Interviewer: The target is an outer membrane protein beta-barrel domain-containing protein from Flavobacteriaceae.

Target sequence: MTKRIFIITSLLFASIFTVQAQEISEHAIGLRLSESNGFWAEASYQARLSSNTRAELDLGVQGRNSFNAVKLTGIYQWVFNIDGGLNWYVGPGIGGGLVDYDNNLDNRDDIETFGFVTGDVGIEFNFDFPLLISLDFRPEIYFDDYTNDDIIFNLGLSARYKF

Starting minibinder sequence: EIEEKIANLLANLEYIFSLQEVVQKAYEDIMKEMKEDGEDEKDEKKATIVYISIQGQLSIIEIVVLIFLEKLLKKKEEEEQ

Here is the predicted structure of the unmutated complex.
């Protein structure tokens, strides 16, 4: 039941968007700095998939006194032009990673894995030179044995070099 | 030129409204399934929070598009005078 609703909803979503020419660079690479239960520094890469779609891959690290974490996030994006270099985008994503908890009284670390699904809504500006600045917001739904399906919000600011 | 830009902004509004409608329908279906399956109130609140956050983000984008649309409509009115 839930799987069928998701598939139908995804198809309906895709069917309401018409293809229009967009200035999506073939590649963009840069940094995404984000906040969600602490600060994340992320290496971010985008690749054009079509005239109006793009994939984004982010590799993030987070260091805190009580734990260290690494995550990898993949987002599929539909990109819409507002005016000139200003675009908005939306799309689903998935991700996962590792958390290294520092609660070791005998020098043993606990490493836990996690996974999540997310939605991404963002706004971006394409400059006349090869710079892309973005601001995006991601509700993230985590699935692991530790966090019991927690919802975490991520707010990110990105700067990328286009090529 | 200006008419094409206005049409693009109107298309963006249509995309946003349509997406908001799809999100609302998905939320309603999920809530119905949760109540029929006897899911606890905690999970229903989580789904509602996600729904509100998505709709809020789309509303912010809508406001940006409306600002640009208003500017272009004012410019077109001036050119026709």
């Amino acid at each position: 039941m839930t799987k069928r609703i998701f598939i139908i909803t995804s198809l309906l979503f895709a069917s309401i968007f018409t293809v229009q020419a967009q200035e999506i660079s073939e590649h963009a690479i840069g940094l995404r700095l984000s906040e969600s239960n602490g600060f994340w520094a992320e290496a971010s890469y985008q690749a054009r998939l079509s005239s109006n779609t793009r994939a984004e891959l982010d590799l993030g690290v987070q260091g805190r006194n009580s734990f260290n974490a690494v995550k990898l996030t993949g987002i599929y994006q539909w990109v819409f032009n507002i005016d000139g270099g200003l675009n908005w985008y939306v799309g689903p994503g998935i991700g996962g990673g590792l958390v290294d908890y520092d609660n070791n009284l005998d020098n043993r670390d606990d490493i836990e894995t996690f996974g999540f699904v997310t939605g991404d809504v963002g706004i971006e500006f394409n400059f006349d030179f090869p710079l892309l600045i973005s601001l995006d917001f991601r509700p993230e739904i985590y699935f692991d044995d530790y966090t019991n399906d927690d919802i975490i919000f991520n707010l990110g600011l990105s700067a990328r070099y286009k090529f | 030129e200006i008419e094409e830009k206005i049409a693009n902004l109107l298309a963006n509004l249509e995309y946003i409204f349509s997406l908001q409608e799809v999100v609302q329908k998905a939320y309603e279906d999920i809530m119905k399934e949760m109540k029929e399956d006897g899911e606890d109130e905690k999970d229903e609140k989580k789904a509602t929070i996600v729904y509100i956050s998505i709709q809020g983000q789309l509303s912010i984008i809508e406001i940006v598009v409306l600002i640009f649309l208003e500017k272009l409509l004012k410019k077109k009115e001036e050119e026709e005078q």

All structures and outcomes here are computed predictions, not measurements.

The first round puts aspartate in place of binder Lys46 and tyrosine in place of Phe68. Lys46 hydrogen-bonds to the backbone of target Asp149 and touches Ile151, while Phe68 rests on target Ile82, Asp83 and Leu86. What is the expected affinity change?

Designer: A decrease, so the parent, meaning the best design so far, stays. Asp46 keeps target Ile151 but loses the hydrogen bond, and Tyr68 loses target Ile82. Either loss could matter, and aspartate may be unwelcome beside an acidic target loop.

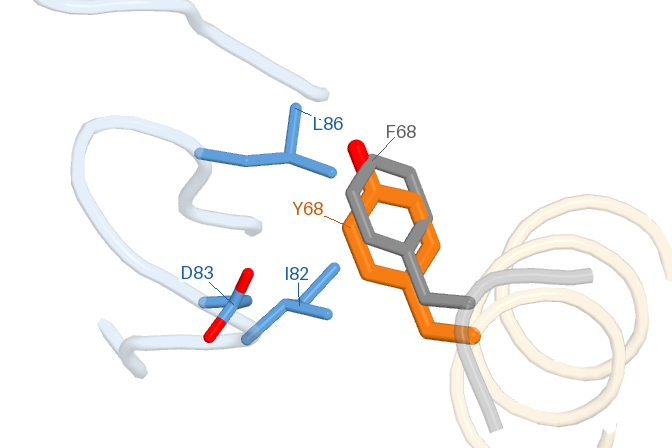
Tyrosine (orange) in place of binder Phe68 (gray), with target Ile82, Asp83 and Leu86 (blue). The close-ups each come from a single predicted structure, whose polar contacts are dashed; a bond that most other predictions lack is treated as absent in the text.

Interviewer: Next come proline in place of binder Val22, which grazes target Thr9, Phe13 and Ile16, and serine in place of Ile54, which grazes target Pro139. Predict the consequence for target engagement.

Designer: Probably weaker engagement, so neither is kept. Neither new residue holds a steady contact. Proline may disturb the binder's first helix, while serine removes hydrophobic surface from the second.

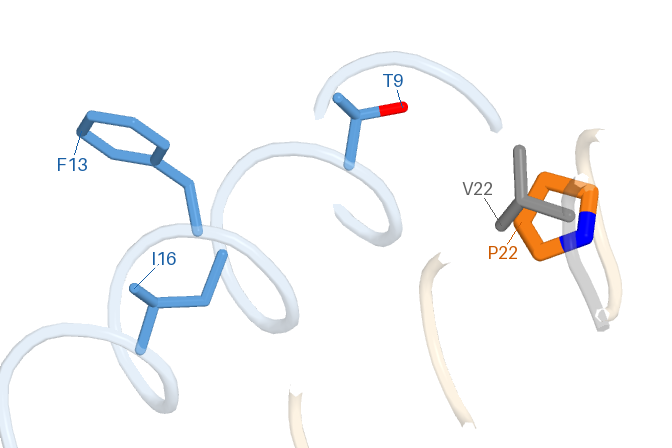
Proline in place of binder Val22, with target Thr9, Phe13 and Ile16.

Interviewer: Take tyrosine in place of both that same Val22 and binder Glu33, which has no lasting target contact. Is this variant predicted to bind less well than the parent?

Designer: No, about as well, and the parent stays. Tyr22 settles against target Thr9 and Phe13, and Tyr33 brushes Met1. Binder Tyr15 and Leu19 also gain target Gln20 and Trp88, respectively. The added contacts bring no clear benefit.

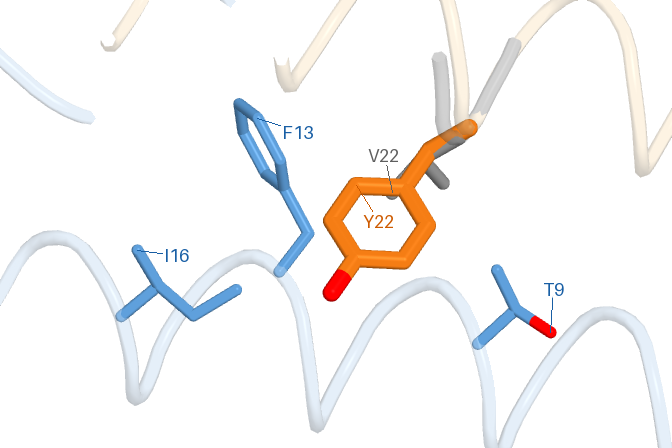
Tyrosine in place of binder Val22, with target Thr9, Phe13 and Ile16.

Interviewer: Binder Val64 just reaches target Ile82, Leu86 and Ile123. What happens to affinity with leucine in its place?

Designer: Predicted affinity holds steady, so valine remains. Leu64 sits more firmly against target Ile82, suggesting room for a longer hydrophobic side chain but little reward.

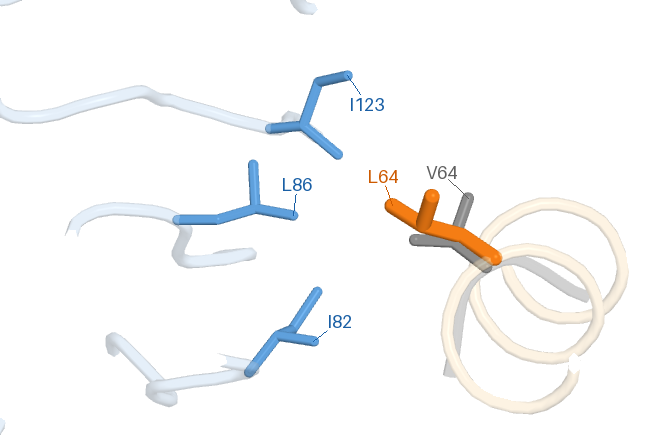
Leucine in place of binder Val64, with target Ile82, Leu86 and Ile123.

Interviewer: Ile61, in the binder's second helix, lies against target Trp88. What affinity change is expected with histidine in its place?

Designer: A large decrease, and histidine is dropped. The binder cannot be placed reliably, so there are no new contacts to interpret. A polar ring plausibly suits this hydrophobic patch poorly.

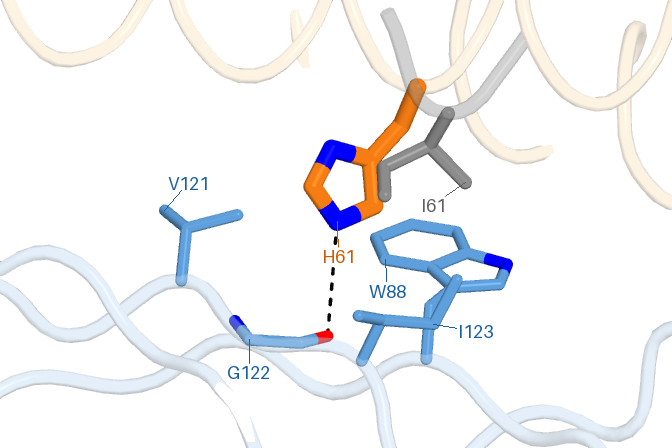
Histidine in place of binder Ile61, with target Trp88, Val121, Gly122 and Ile123.

Interviewer: Now valine in place of binder Ile16, which touches target Trp88, and tyrosine in place of Lys46, the partner of target Asp149 and Ile151. What do you predict for engagement?

Designer: Probably much weaker engagement, so both are discarded. The Trp88 and Ile151 contacts survive, but the hydrogen bond to Asp149 disappears. That loss may contribute, as may valine's shorter reach; their effects aren't separated.

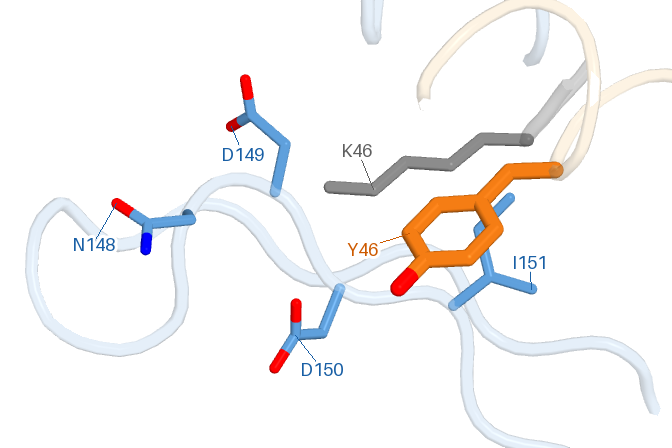
Tyrosine in place of binder Lys46, with target Asn148, Asp149, Asp150 and Ile151.

Interviewer: With asparagine in place of binder Ile61, against target Trp88, is the variant expected to bind less well than the parent?

Designer: Yes, far less well, so isoleucine stays. No dependable bound arrangement emerges. As with histidine, the likely cost is putting polar atoms where a hydrocarbon covered the tryptophan.

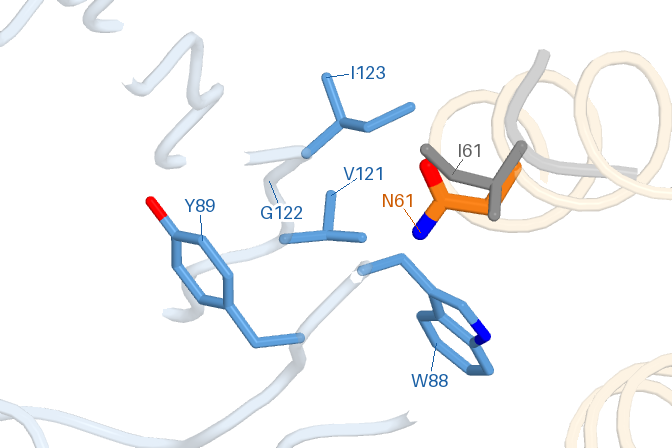
Asparagine in place of binder Ile61, with target Trp88, Tyr89, Val121 and Ile123.

Interviewer: Binder Gln57 leans on target Val121 and Phe137. What happens to affinity with alanine in its place?

Designer: Predicted affinity rises, and this becomes the parent. Ala57 keeps target Val121, binder Ser53 gains Phe137, and binder Lys46 rests against Asp149, although binder Asp43 also nears that like charge. Removing a long polar side chain may let the helix settle onto the hydrophobic strands.

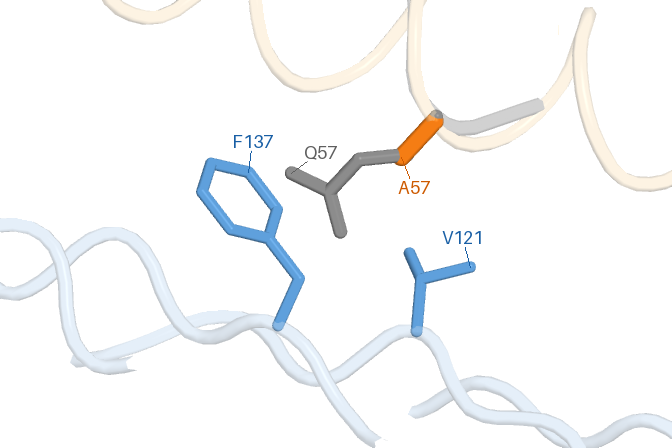
Alanine in place of binder Gln57, with target Val121 and Phe137 and the old binder overlaid on the new pose.

Interviewer: Consider alanine in place of binder Tyr15, which touches target Phe80, and valine in place of Leu19, which touches target Trp88 and Val90. Predict the effect on engagement.

Designer: Probably stronger engagement, and both substitutions join the parent. Ala15 keeps target Phe80, while binder Val19 keeps only Val90. Binder Val50 gains target Pro139, and target Asp149 loses both its closeness to Asp43 and its packing with Lys46. Better seating or less repulsion could explain it, but neither substitution can be credited alone.

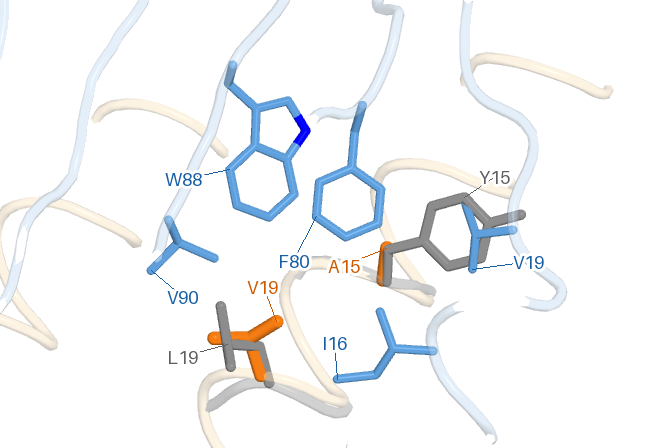
Valine in place of binder Leu19 and alanine in place of Tyr15, with target Phe80, Trp88 and Val90 and the old binder overlaid on the new pose.

Interviewer: This round has leucine in place of binder Asn8 and phenylalanine in place of Ile61. Asn8 touches target Gln20 and hydrogen-bonds to the backbone of Asn81 and Ile82; Ile61 meets target Trp88. What is the expected affinity change?

Designer: A large decrease, so the parent stands. Leu8 only skims those partners, as its side chain cannot hydrogen-bond. Phe61 spans target Trp88, Val121, Gly122 and Ile123, but binder Leu58 loses Val121 and binder Val65 loses Ile82. The ring may prop its neighbours away, and the missing bonds could matter as much.

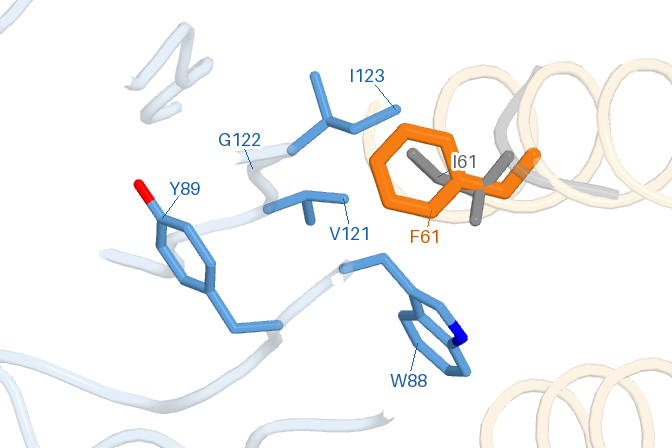
Phenylalanine in place of binder Ile61, with target Trp88, Val121, Gly122 and Ile123.

Interviewer: Now phenylalanine in place of binder Leu9, which rests on target Ile82, and tyrosine in place of Ile61, beside target Trp88. Is this predicted to bind less well than the parent?

Designer: Yes, far less well, and neither carries forward. The binder's placement is too uncertain to assign contacts. Crowding by the aromatic rings is one possibility.

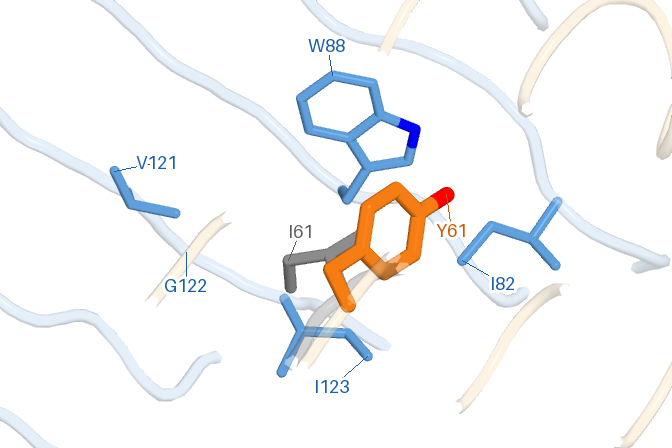
Tyrosine in place of binder Ile61, overlaid on the parent's pose, with target Ile82, Trp88, Val121 and Ile123.

Interviewer: Binder Ser53 meets target Phe137 and Phe153, while Val64 grazes target Ile82, Leu86 and Ile123. What happens to affinity with isoleucine in place of Ser53 and alanine in place of Val64?

Designer: Predicted affinity falls sharply, so both are dropped. Ile53 keeps both phenylalanines, but Ala64 has no stable contact. Binder Leu58 loses target Val121 and Phe68 loses target Asp83, though binder Asp29 gains Ile5. Added bulk at 53, lost bulk at 64, or both may unseat the helix.

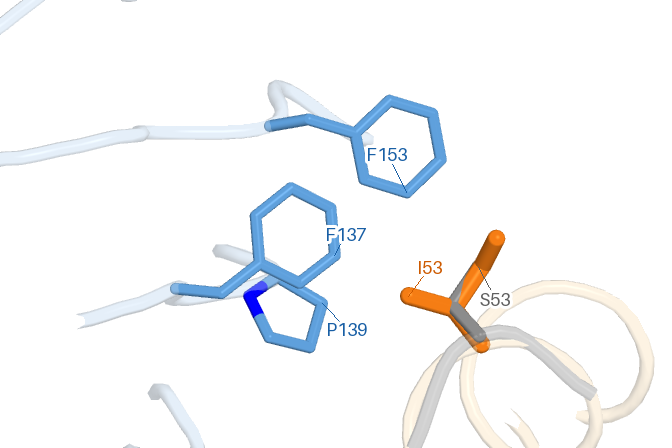
Isoleucine in place of binder Ser53, with target Phe137, Pro139 and Phe153.

Interviewer: Alanine in place of Val64 returns, with glutamate in place of binder Ala57, which now touches target Val121 and Phe137. What affinity change do you expect?

Designer: A decrease, leaving the parent unchanged. Glu57 keeps both partners, Ala64 again lacks one, and binder Ser53 loses target Phe137 and Phe153. That fits a preference for something small and nonpolar at 57, although Ala64 may share the blame.

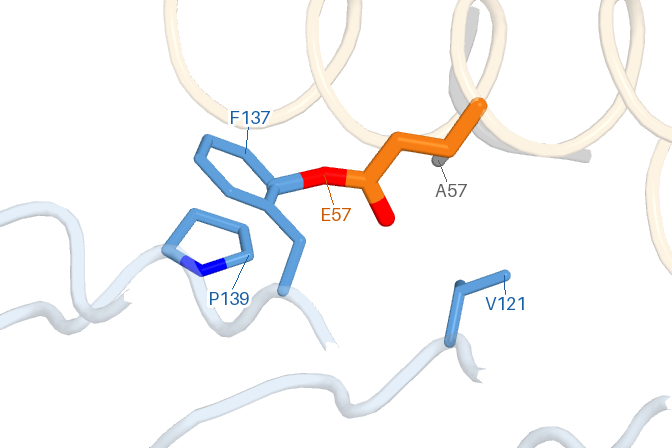
Glutamate in place of binder Ala57, with target Val121, Phe137 and Pro139.

Interviewer: Next are proline in place of binder Val19, which contacts target Val90, and aspartate in place of Glu33, which has no regular target partner. Predict the consequence for engagement.

Designer: Probably much weaker engagement, and neither is kept. The modelled complex is unreliable. Proline is the likelier cause, since it cannot donate the backbone hydrogen bond a helix needs.

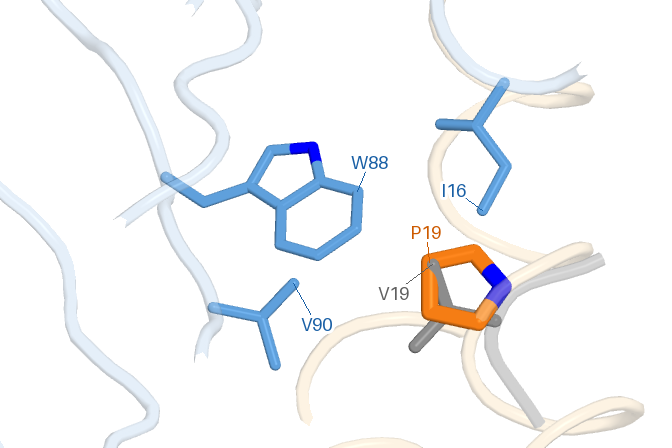
Proline in place of binder Val19, overlaid on the parent's pose, with target Ile16, Trp88 and Val90.

Interviewer: In this parent, binder Val22 has no persistent target contact. With phenylalanine in its place, is the variant expected to bind less well?

Designer: No, about as well, so valine stays. Phe22 finds no steady partner either, which probably explains the indifference.

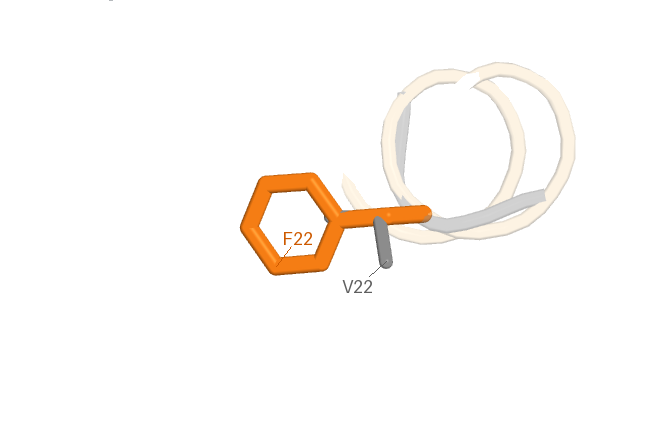
Phenylalanine in place of binder Val22, with the old binder overlaid on the new pose and no target residue near enough to draw.

Interviewer: What happens to affinity with glutamine in place of binder Glu33, still without a steady partner, and leucine in place of Ile61, on target Trp88?

Designer: Predicted affinity falls, and the parent stays. Gln33 remains unengaged, Leu61 keeps Trp88, and binder Ala11 gains target Val19. These contacts don't explain the drop. Isoleucine's branching may fit better, though that substitution isn't isolated.

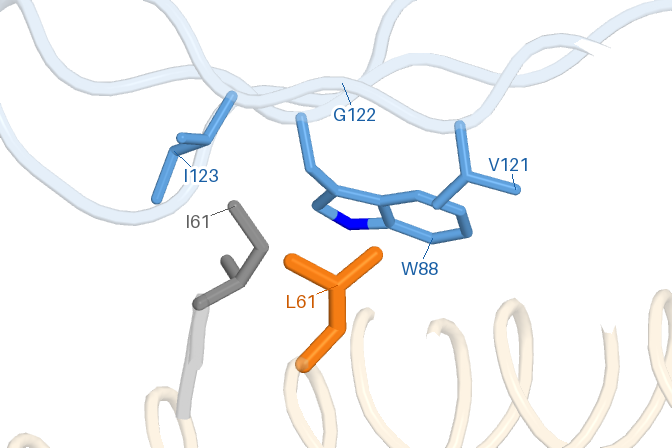
Leucine in place of binder Ile61, with target Trp88, Val121, Gly122 and Ile123.

Interviewer: Binder Glu21 makes no lasting contact with the target. What is the expected affinity change with glutamine in its place?

Designer: None to speak of, so glutamate remains. Gln21 is equally unengaged, suggesting that this charge matters little to the interface.

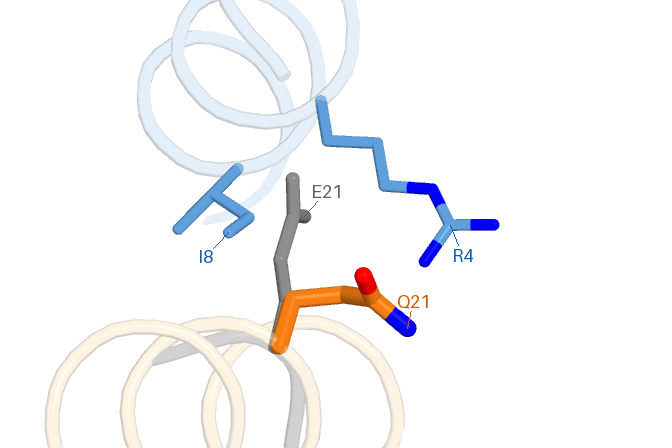
Glutamine in place of binder Glu21, with target Arg4 and Ile8 and the old binder overlaid on the new pose.

Interviewer: Take methionine in place of binder Leu9, on target Ile82, and tryptophan in place of Val50, on target Pro139, Ile141 and Ile151. What do you predict for engagement?

Designer: Probably stronger engagement, making this the parent. Both residues keep their partners, and Trp50 adds a hydrogen bond to the backbone of Pro139. Binder Lys46 gives up target Ile151 and forms a salt bridge with Asp145, while binder Ser53 and Ile54 gain target Pro139 and Gly119, respectively. Tryptophan's broad ring and hydrogen-bond donor plausibly help, but methionine may contribute too.

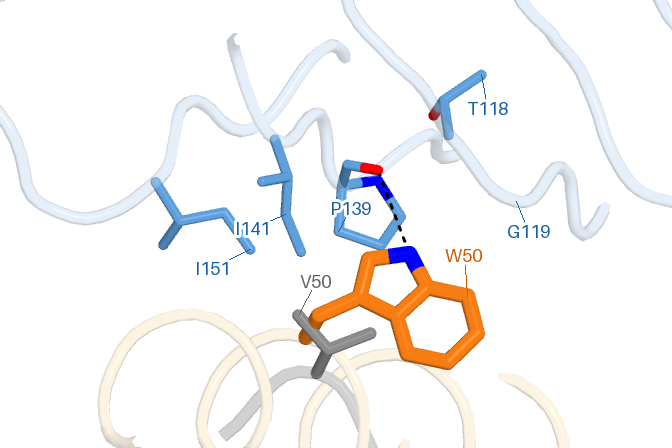
Tryptophan in place of binder Val50, with target Gly119, Pro139, Ile141 and Ile151.

Interviewer: Which design is best overall?

Designer: That one, carrying Met9, Ala15, Val19, Trp50 and Ala57. It is predicted to bind far better than the starting design, with a confidently modelled interface.

Final sequence: EIEEKIANMLANLEAIFSVQEVVQKAYEDIMKEMKEDGEDEKDEKKATIWYISIQGALSIIEIVVLIFLEKLLKKKEEEEQ

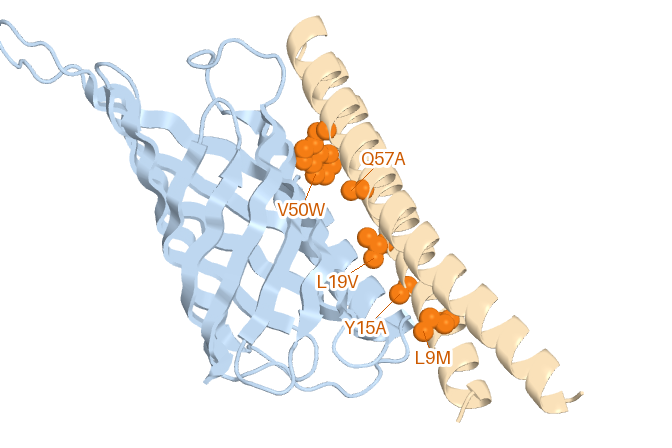
The final complex, with the target pale blue, the binder pale orange and side chains that differ from the start as orange spheres.

Interviewer: What does this target want from a binder?

Designer: The predictions favor two helices fitted closely against its hydrophobic strands. Binder Ile16 and Ile61 cover target Trp88, while binder Met9, Val65 and Phe68 gather around target Ile82. Small side chains at binder 53 and 57 appear to suit the surface around target Val121, Phe137 and Phe153. Binder Ala15 and Val19 are favored together, as are Met9 and the bulky Trp50.

Polar groups belong where they have partners. Binder Asn8, Asn12 and Trp50 hydrogen-bond to the target backbone, and binder Lys5, Lys45 and Lys46 pair with target Asp83, Asp150 and Asp145, respectively.

The predictions argue most directly against polar residues at binder 61, and every variant replacing that isoleucine fares worse. Paired substitutions also caution against helical prolines, replacing Asn8 or Lys46, and enlarging 53 or 57 while trimming Val64. Aromatic rings at 22 and neutralizing Glu21 offer no clear gain.